# Nanobody mutations against a molybdopterin synthase subunit

The target is the molybdopterin synthase sulfur carrier subunit from Desulfobacterales.

Target sequence: MAIVLFAGELRKLVNGRDEVRISAGDIQACINILAKTYPRVKKTVYDKNGELSDSINIYINGDNIRGLNGISSTLRETDEVNIMSGFAAG

Starting binder, a nanobody numbered sequentially along its chain: QVQLVESGGGLVQAEGSLRLSCLVSGDISNYIVMGWYRQAPGKQREFVARIFFDGYTSYADSVRGRFTISKDNSKKTLYLQMGSLQPEDTAVYYCRLSARGMYWGQGTQVTVSS

A model of the two together, with the target as the first chain:
């Protein structure tokens, strides 16, 4: 299963866990599965139009999905997904 | 290109201490998470510790309270301070960095004798 890591305040969306293990074929499926247990994940990750929120960055093995196929980016069982608010806090 | 070079491994007696270092060649200003993993003979590679860009750290249960991960951005170096070492901590320790891409070091051997 892929490992999904939440950074910063976003860990509150998953009850303070820093990692959740998900088996999914792409990021969209990954988010849908997460939302079954953690309903606020969808509301935070997607905007009101159902697109990836501008305030959220998602990385697969360190690559921002905006530079890949967005929420349709392929996810493999060995992948590491990082979900974080915009990189401004540094 | 980013390269990771671990050092600081060696042979140590039980209850001893070691500090591992991971020197990062290249730009780490945009890293997301850095970490240490280990692999004992005949076992799968396992998570040890990670540090996020915002300073948050997390540890495997088996090392919590004994190991401390830290970083020095000016030296481009990730550290793992290992204390109260036990024979089951014997493994090859790997540095990992997630930035633009995913990078692994070559590993450094830690051997803890009784």
């Amino acid at each position: 299963m892929a490992i999904v890591l939440f950074a910063g305040e976003l860990r509150k969306l998953v009850n303070g866990r820093d990692e959740v293990r998900i088996s999914a074929g792409d990021i969209q499926a990954c988010i849908n599965i997460l939302a079954k247990t953690y309903p606020r994940v969808k509301k935070t990750v997607y905007d009101k139009n159902g697109e990836l929120s501008d305030s959220i960055n998602i990385y697969i093995n360190g690559d921002n999905i905006r530079g890949l196929n967005g929420i349709s980016s392929t996810l493999r069982e060995t992948d590491e997904v990082n979900i974080m608010s915009g990189f401004a806090a540094g | 290109q980013v390269q990771l070079v671990e050092s600081g491994g060696g042979l140590v007696q039980a209850e001893g201490s070691l500090r591992l270092s991971c020197l990062v060649s290249g730009d780490i200003s945009n890293y997301i998470v850095m970490g240490w993993y280990r692999q004992a003979p005949g076992k799968q590679r396992e998570f040890v510790a990670r540090i996020f860009f915002d300073g948050y750290t997390s540890y495997a249960d088996s090392v919590r309270g004994r190991f401390t991960i830290s970083k020095d951005n000016s030296k481009k170096t990730l550290y793992l301070q290992m204390g109260s070492l036990q024979p089951e901590d014997t493994a090859v320790y790997y540095c990992r960095l997630s930035a633009r891409g995913m990078y692994w070091g070559q590993g450094t051997q830690v051997t803890v004798s009784s």

All structures and binding changes here are computed, with none measured in the lab.

## I to M at position 32, R to M at position 50

The starting design is the incumbent, the best so far. Its I32 (CDR1) rests against target Y59, N82 and M84, while R50 (CDR2) touches target L5 and forms a salt bridge with E19. If both become methionine, is binding predicted to drop?

Prediction: Yes, sharply. No reliable pose emerges. Losing the salt bridge may matter, but the mutations cannot be judged separately.

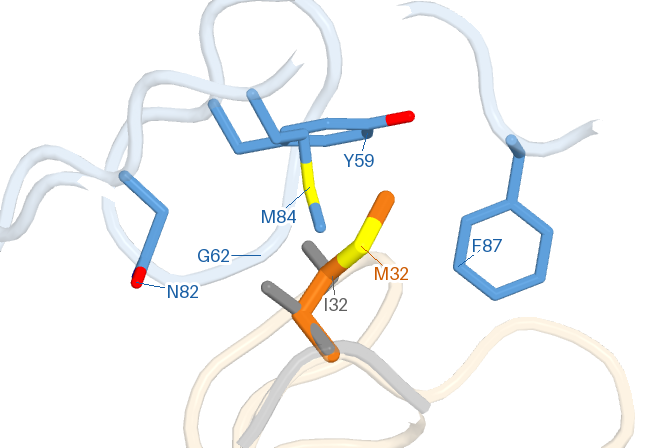
I to M at position 32, overlaid on the incumbent's pose near target Y59, N82 and M84, with the old side chain gray, the new one orange and target residues blue. Throughout, dashed lines are the polar contacts of just the one model drawn; a bond that most other predictions lack is treated as absent in the text.

## I to L at position 32, Y to E at position 56

Binder I32 contacts target Y59, N82 and M84, and Y56 (CDR2) lies against target R11 and D18. What binding outcome is expected?

Prediction: Probably diminished binding, with an uncertain pose. Glutamate removes an aromatic surface and may repel target D18.

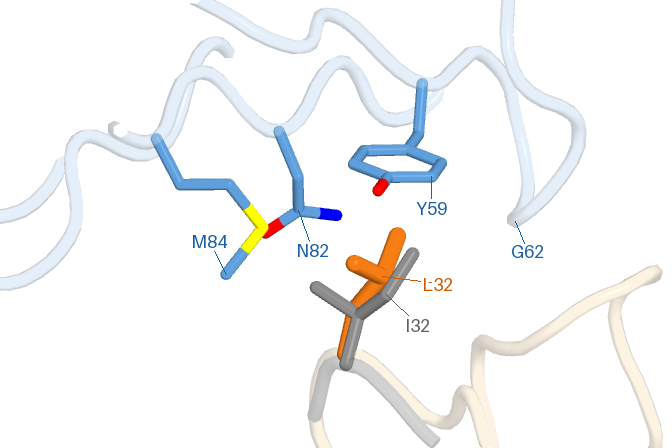
I to L at position 32, overlaid on the incumbent's pose near target Y59, N82 and M84.

## I to L at position 32, F to L at position 52

Binder I32 meets target Y59, N82 and M84, and F52 (CDR2) covers target L5 and A7. Is this candidate worth pursuing?

Prediction: Yes, it binds better and becomes the incumbent. L32 adds target G62 to its contacts, while L52 keeps only A7. Binder Y56 replaces S58 in hydrogen bonding to target D18, and binder R100 gains a backbone hydrogen bond with target G62. The leucines may let the loops settle more closely.

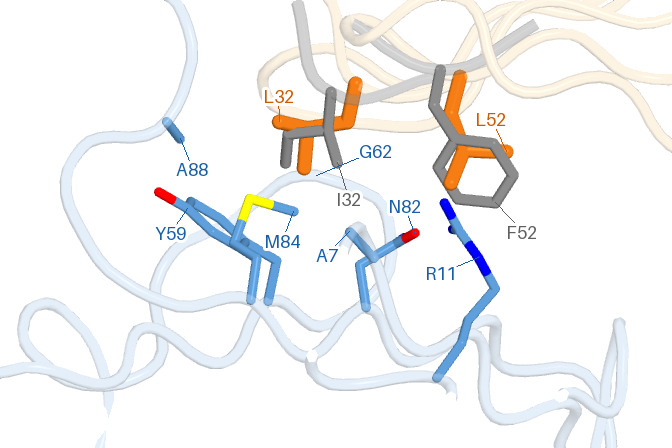
I to L at position 32 and F to L at position 52, with target A7, Y59, G62, N82 and M84.

## V to A at position 33, L to F at position 52

Binder V33 (CDR1) grazes target L5, E80 and N82, and L52 touches target A7. What happens to target engagement?

Prediction: Probably much weaker engagement, with no dependable pose. The starting design accommodates F52, so the smaller residue at 33, or the combination, may be responsible.

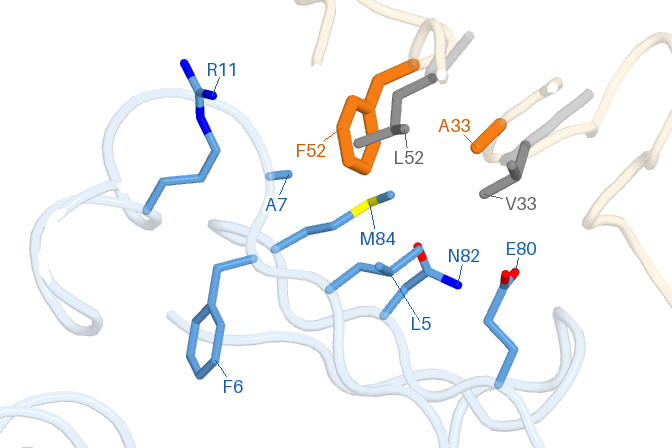
L to F at position 52 and V to A at position 33, with target L5, A7, E80 and N82.

## F to S at position 53

Binder F53 (CDR2) leans on target M84. Is this candidate a poorer binder than the incumbent?

Prediction: Yes, far poorer, and its placement is uncertain. Small, polar serine probably cannot replace the ring's hydrophobic contact with methionine.

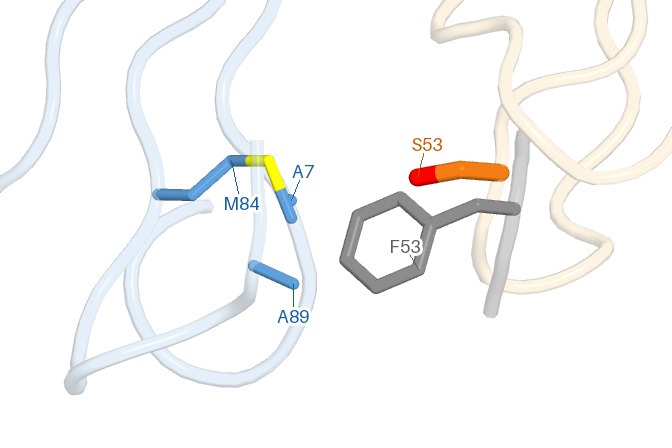
F to S at position 53, with target A7, M84 and A89.

## R to N at position 100

Binder R100 (CDR3) hydrogen bonds to target G62, backbone to backbone. Should the candidate keep, gain or lose binding?

Prediction: It likely gains binding, and is the new incumbent. N100 makes the same bond, so the contacts leave the gain unexplained. A short polar side chain may suit the loop's shape.

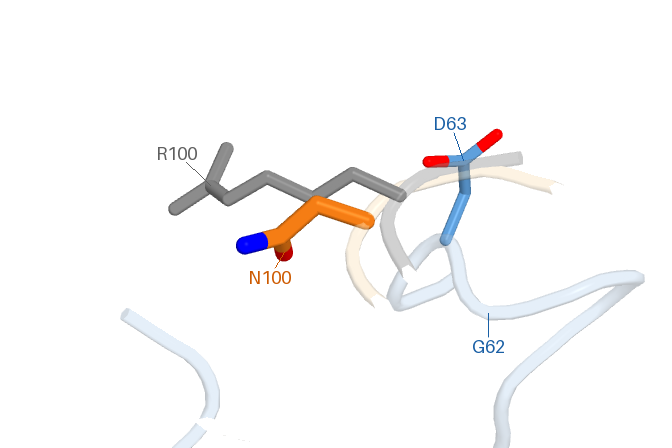
R to N at position 100, with target G62 and D63.

## R to K at position 50, S to E at position 58

Binder R50 contacts target L5 and pairs with E19, while S58 (CDR2) sits against target D18. With both mutations, is binding predicted to drop?

Prediction: Yes, steeply, leaving no trustworthy pose. Lysine keeps the charge but may miss arginine's geometry, and glutamate may repel target D18.

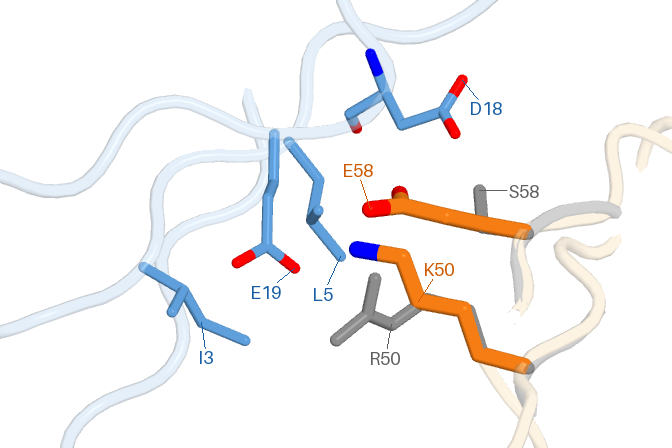
R to K at position 50 and S to E at position 58, overlaid on the incumbent's pose near target L5, D18 and E19.

## L to Y at position 52, F to L at position 53

Binder L52 touches target A7, and F53 touches both A7 and M84. How is binding expected to change?

Prediction: It is probably greatly diminished, with no settled pose. Tyrosine could crowd this patch, while leucine could cover target M84 less fully.

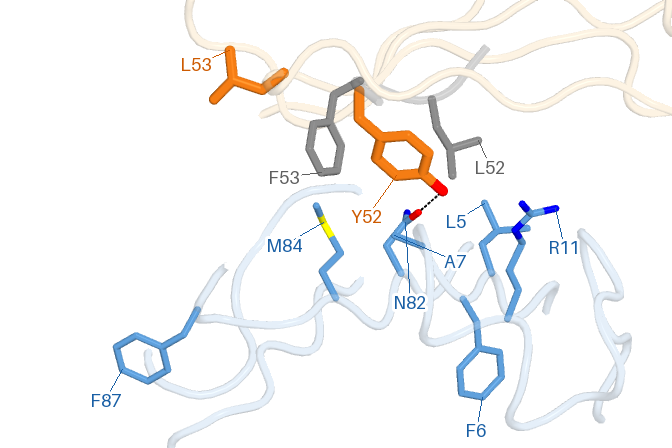
L to Y at position 52 and F to L at position 53, with target A7 and M84.

## N to L at position 100

Binder N100 shares a backbone hydrogen bond with target G62. Does this candidate merit pursuit?

Prediction: No, it binds far worse. The bond survives and binder R64 even gains a salt bridge with target D18, so the contacts do not explain the loss. A hydrophobic side chain may sit poorly in this loop.

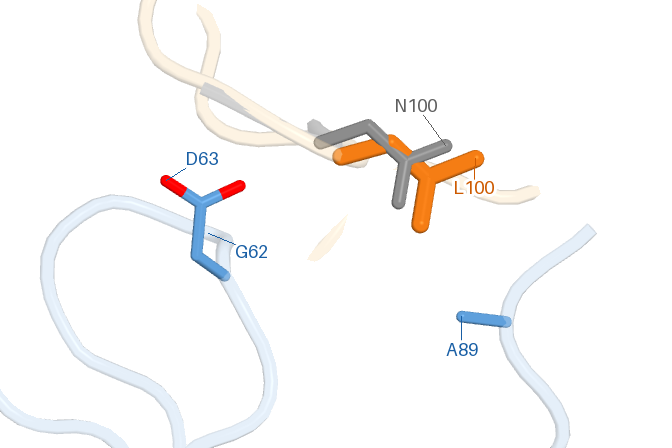
N to L at position 100, with target G62, D63 and A89.

## N to Y at position 30

Binder N30 (CDR1) just brushes target G90. What follows for target engagement?

Prediction: Probably little change, so the incumbent stays. Y30 rests on target A89, while binder L52 loses contact with target A7. These changes may offset each other.

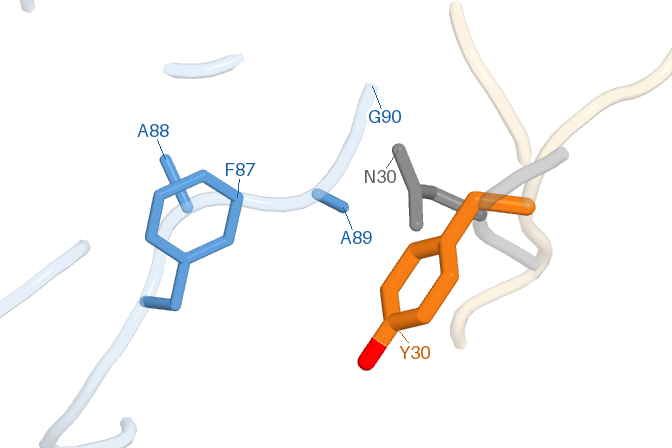
N to Y at position 30, with target F87, A88, A89 and G90.

## L to R at position 52, F to P at position 53

Binder L52 and F53 share target A7, and F53 also reaches M84. Does the candidate bind less well than the incumbent?

Prediction: Yes, it is a poorer binder. R52 hydrogen bonds to the target backbone at F6 and D18 and forms a salt bridge with D18, but approaches the like-charged R11. P53 makes no lasting contact. Binder S58 takes over Y56's hydrogen bond to target D18, and binder D54 loses its bond to target G8. The new polar contacts apparently cannot repay these losses.

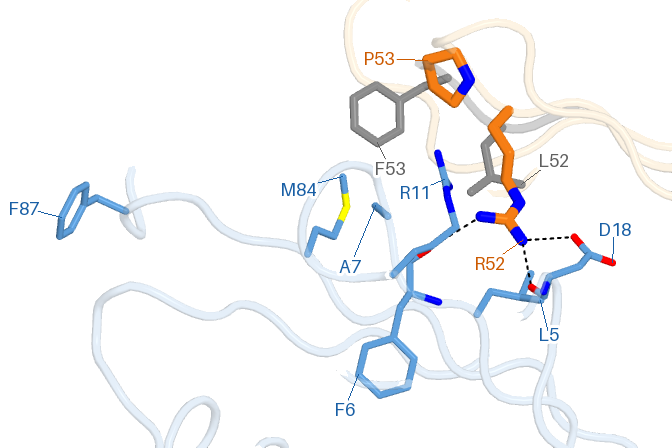
L to R at position 52 and F to P at position 53, with target F6, A7, R11, D18 and M84.

## V to N at position 33

In the incumbent, V33 lies against target E80. Is binding expected to hold, rise or fall?

Prediction: It likely falls. N33 hydrogen bonds to target E80 and N82. Binder R50 gains a salt bridge with target E80, while binder S58 leaves target D18. Shedding water from asparagine may cost more than the new bonds return.

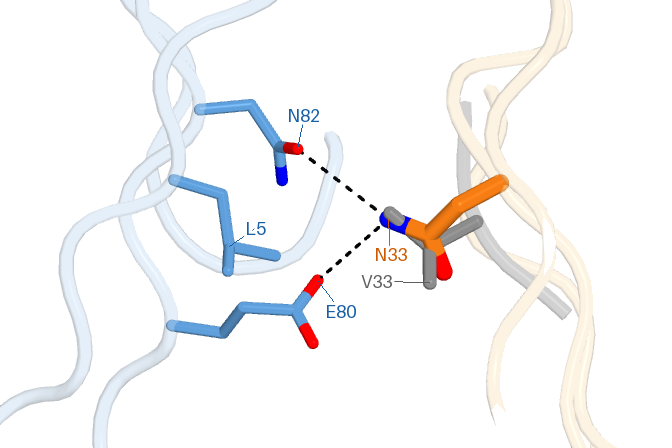
V to N at position 33, with target L5, E80 and N82.

## L to W at position 52, S to Y at position 98

Binder L52 contacts target A7, and S98 (CDR3) hydrogen bonds to target E80. Assuming both mutations are made, is binding predicted to drop?

Prediction: Yes, by a wide margin, and no convincing pose forms. Either large ring could overfill its site.

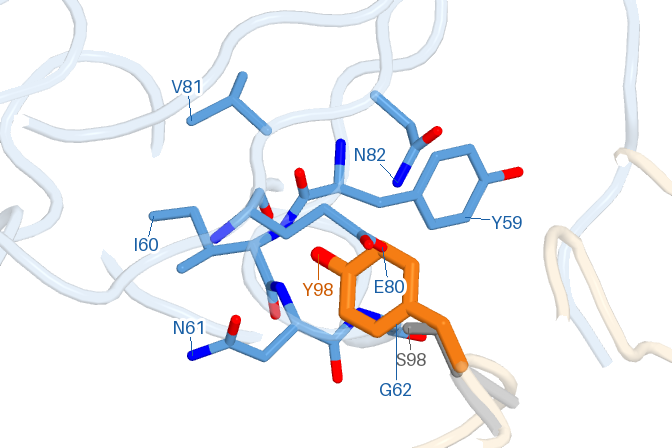
S to Y at position 98, overlaid on the incumbent's pose near target N61, E80 and N82.

## N to M at position 30, L to I at position 52

Binder N30 skims target G90, and L52 rests on target A7. What is the expected effect on binding?

Prediction: Probably diminished binding. M30 finds no stable partner, and I52 still touches target A7. The contacts reveal little, though isoleucine's branching near the backbone may fit less well.

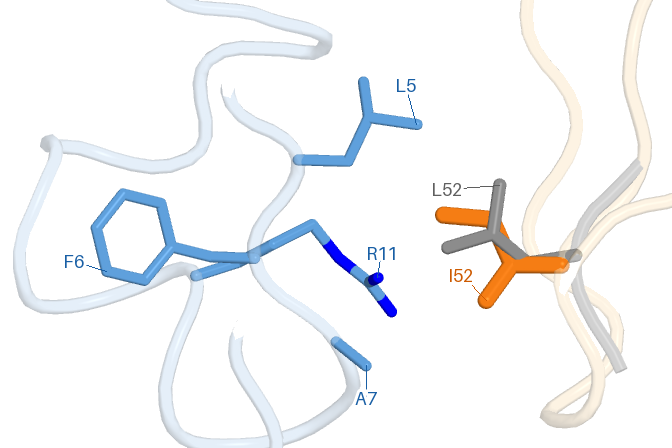
L to I at position 52, with target L5, F6, A7 and R11.

## Y to W at position 56, S to T at position 98

Binder Y56 lies against target R11 and D18 and hydrogen bonds to the latter. Binder S98 hydrogen bonds to target E80. Is this candidate worth taking forward?

Prediction: Yes, it binds better and replaces the incumbent. W56 keeps the contact with target R11 and the bond to D18. T98 keeps the bond to target E80 and adds packing against N61 and E80. A broader ring beside arginine and an extra methyl group could each help.

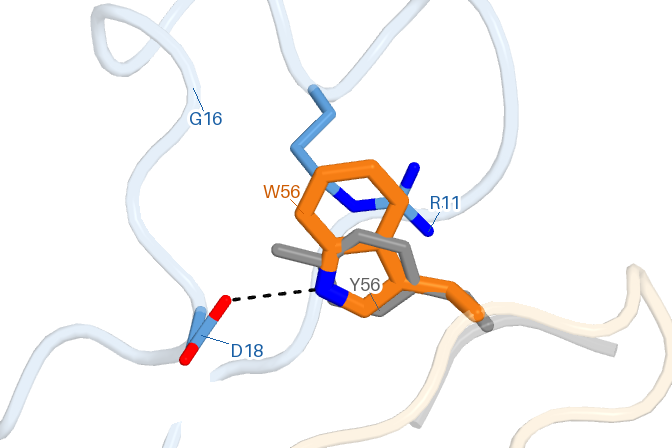
Y to W at position 56, with target R11, G16 and D18.

## L to S at position 32, N to M at position 100

Binder L32 nestles against target Y59, N82 and M84, while N100 bonds to the backbone of target G62. How does engagement respond?

Prediction: It is probably much weaker, with an unreliable pose. Serine likely leaves a gap, and methionine may share leucine's drawback at 100.

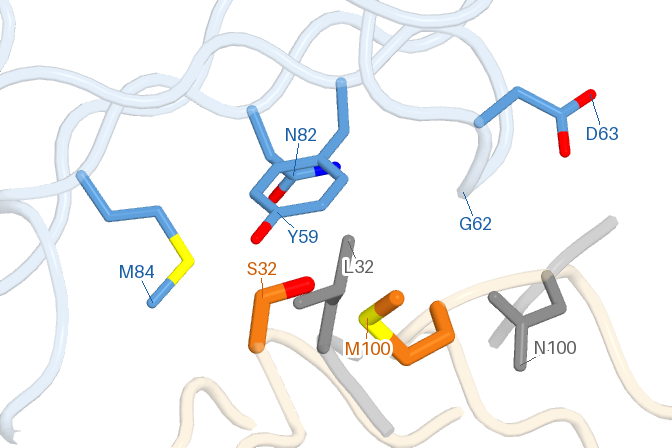
L to S at position 32 and N to M at position 100, with target Y59, G62, N82 and M84.

## L to Q at position 32, F to L at position 53

Binder L32 contacts target Y59, N82 and M84, and F53 covers target A7 and M84. Is this candidate a poorer binder?

Prediction: Yes, it binds worse. Q32 keeps the same neighbours, but L53 only grazes target M84. Both mutations plausibly reduce hydrophobic cover there.

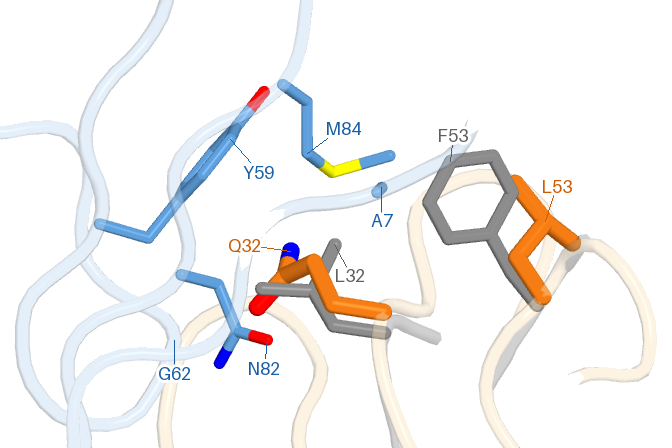
L to Q at position 32 and F to L at position 53, with target A7, Y59, N82 and M84.

## L to V at position 52

Binder L52 sits against target A7. Would valine keep, gain or lose binding?

Prediction: It likely loses binding. V52 gives up target A7 and only brushes R11, suggesting that it is too short.

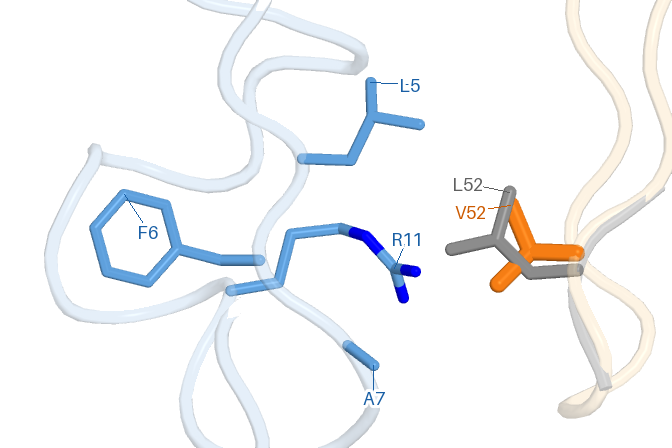
L to V at position 52, with target L5, F6, A7 and R11.

## What this target wants from a binder

The best design carries I to L at position 32, F to L at position 52, Y to W at position 56, S to T at position 98 and R to N at position 100. It has a confidently modelled interface and is predicted to bind far better than the start.

Final sequence: QVQLVESGGGLVQAEGSLRLSCLVSGDISNYLVMGWYRQAPGKQREFVARILFDGWTSYADSVRGRFTISKDNSKKTLYLQMGSLQPEDTAVYYCRLTANGMYWGQGTQVTVSS

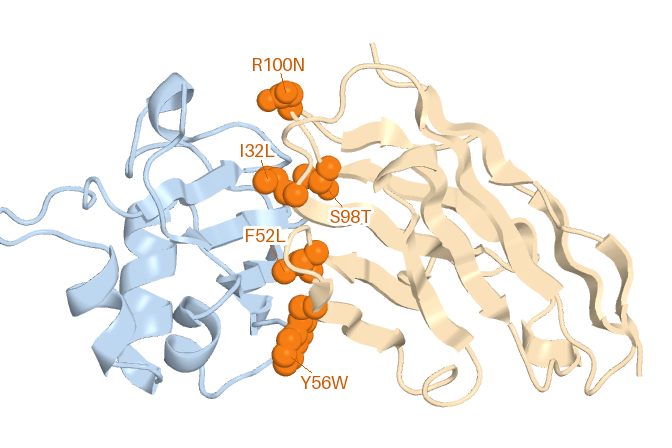
The final complex, with the target pale blue, the binder pale orange and side chains that differ from the start as orange spheres.

The predictions favor a hydrophobic core of binder L32, L52 and F53 over target A7, Y59, N82 and M84, with V33 retained alongside. Around it, they favor complementary charges: binder R50 with target E19, binder D54 with target R11, and binder R96 with target E80, although D54 and R96 are never varied.

Binder position 56 appears to suit an aromatic hydrogen bond donor beside target R11 and D18, position 98 a small hydroxyl side chain at target E80, and position 100 a short polar residue whose backbone meets target G62.

The predictions disfavor shrinking binder 52 or 53, or placing asparagine at 33 or leucine at 100. On the less certain evidence of paired mutations, they also disfavor polar residues at 32, replacing R50, acids near target D18, and large rings at 52 or 98.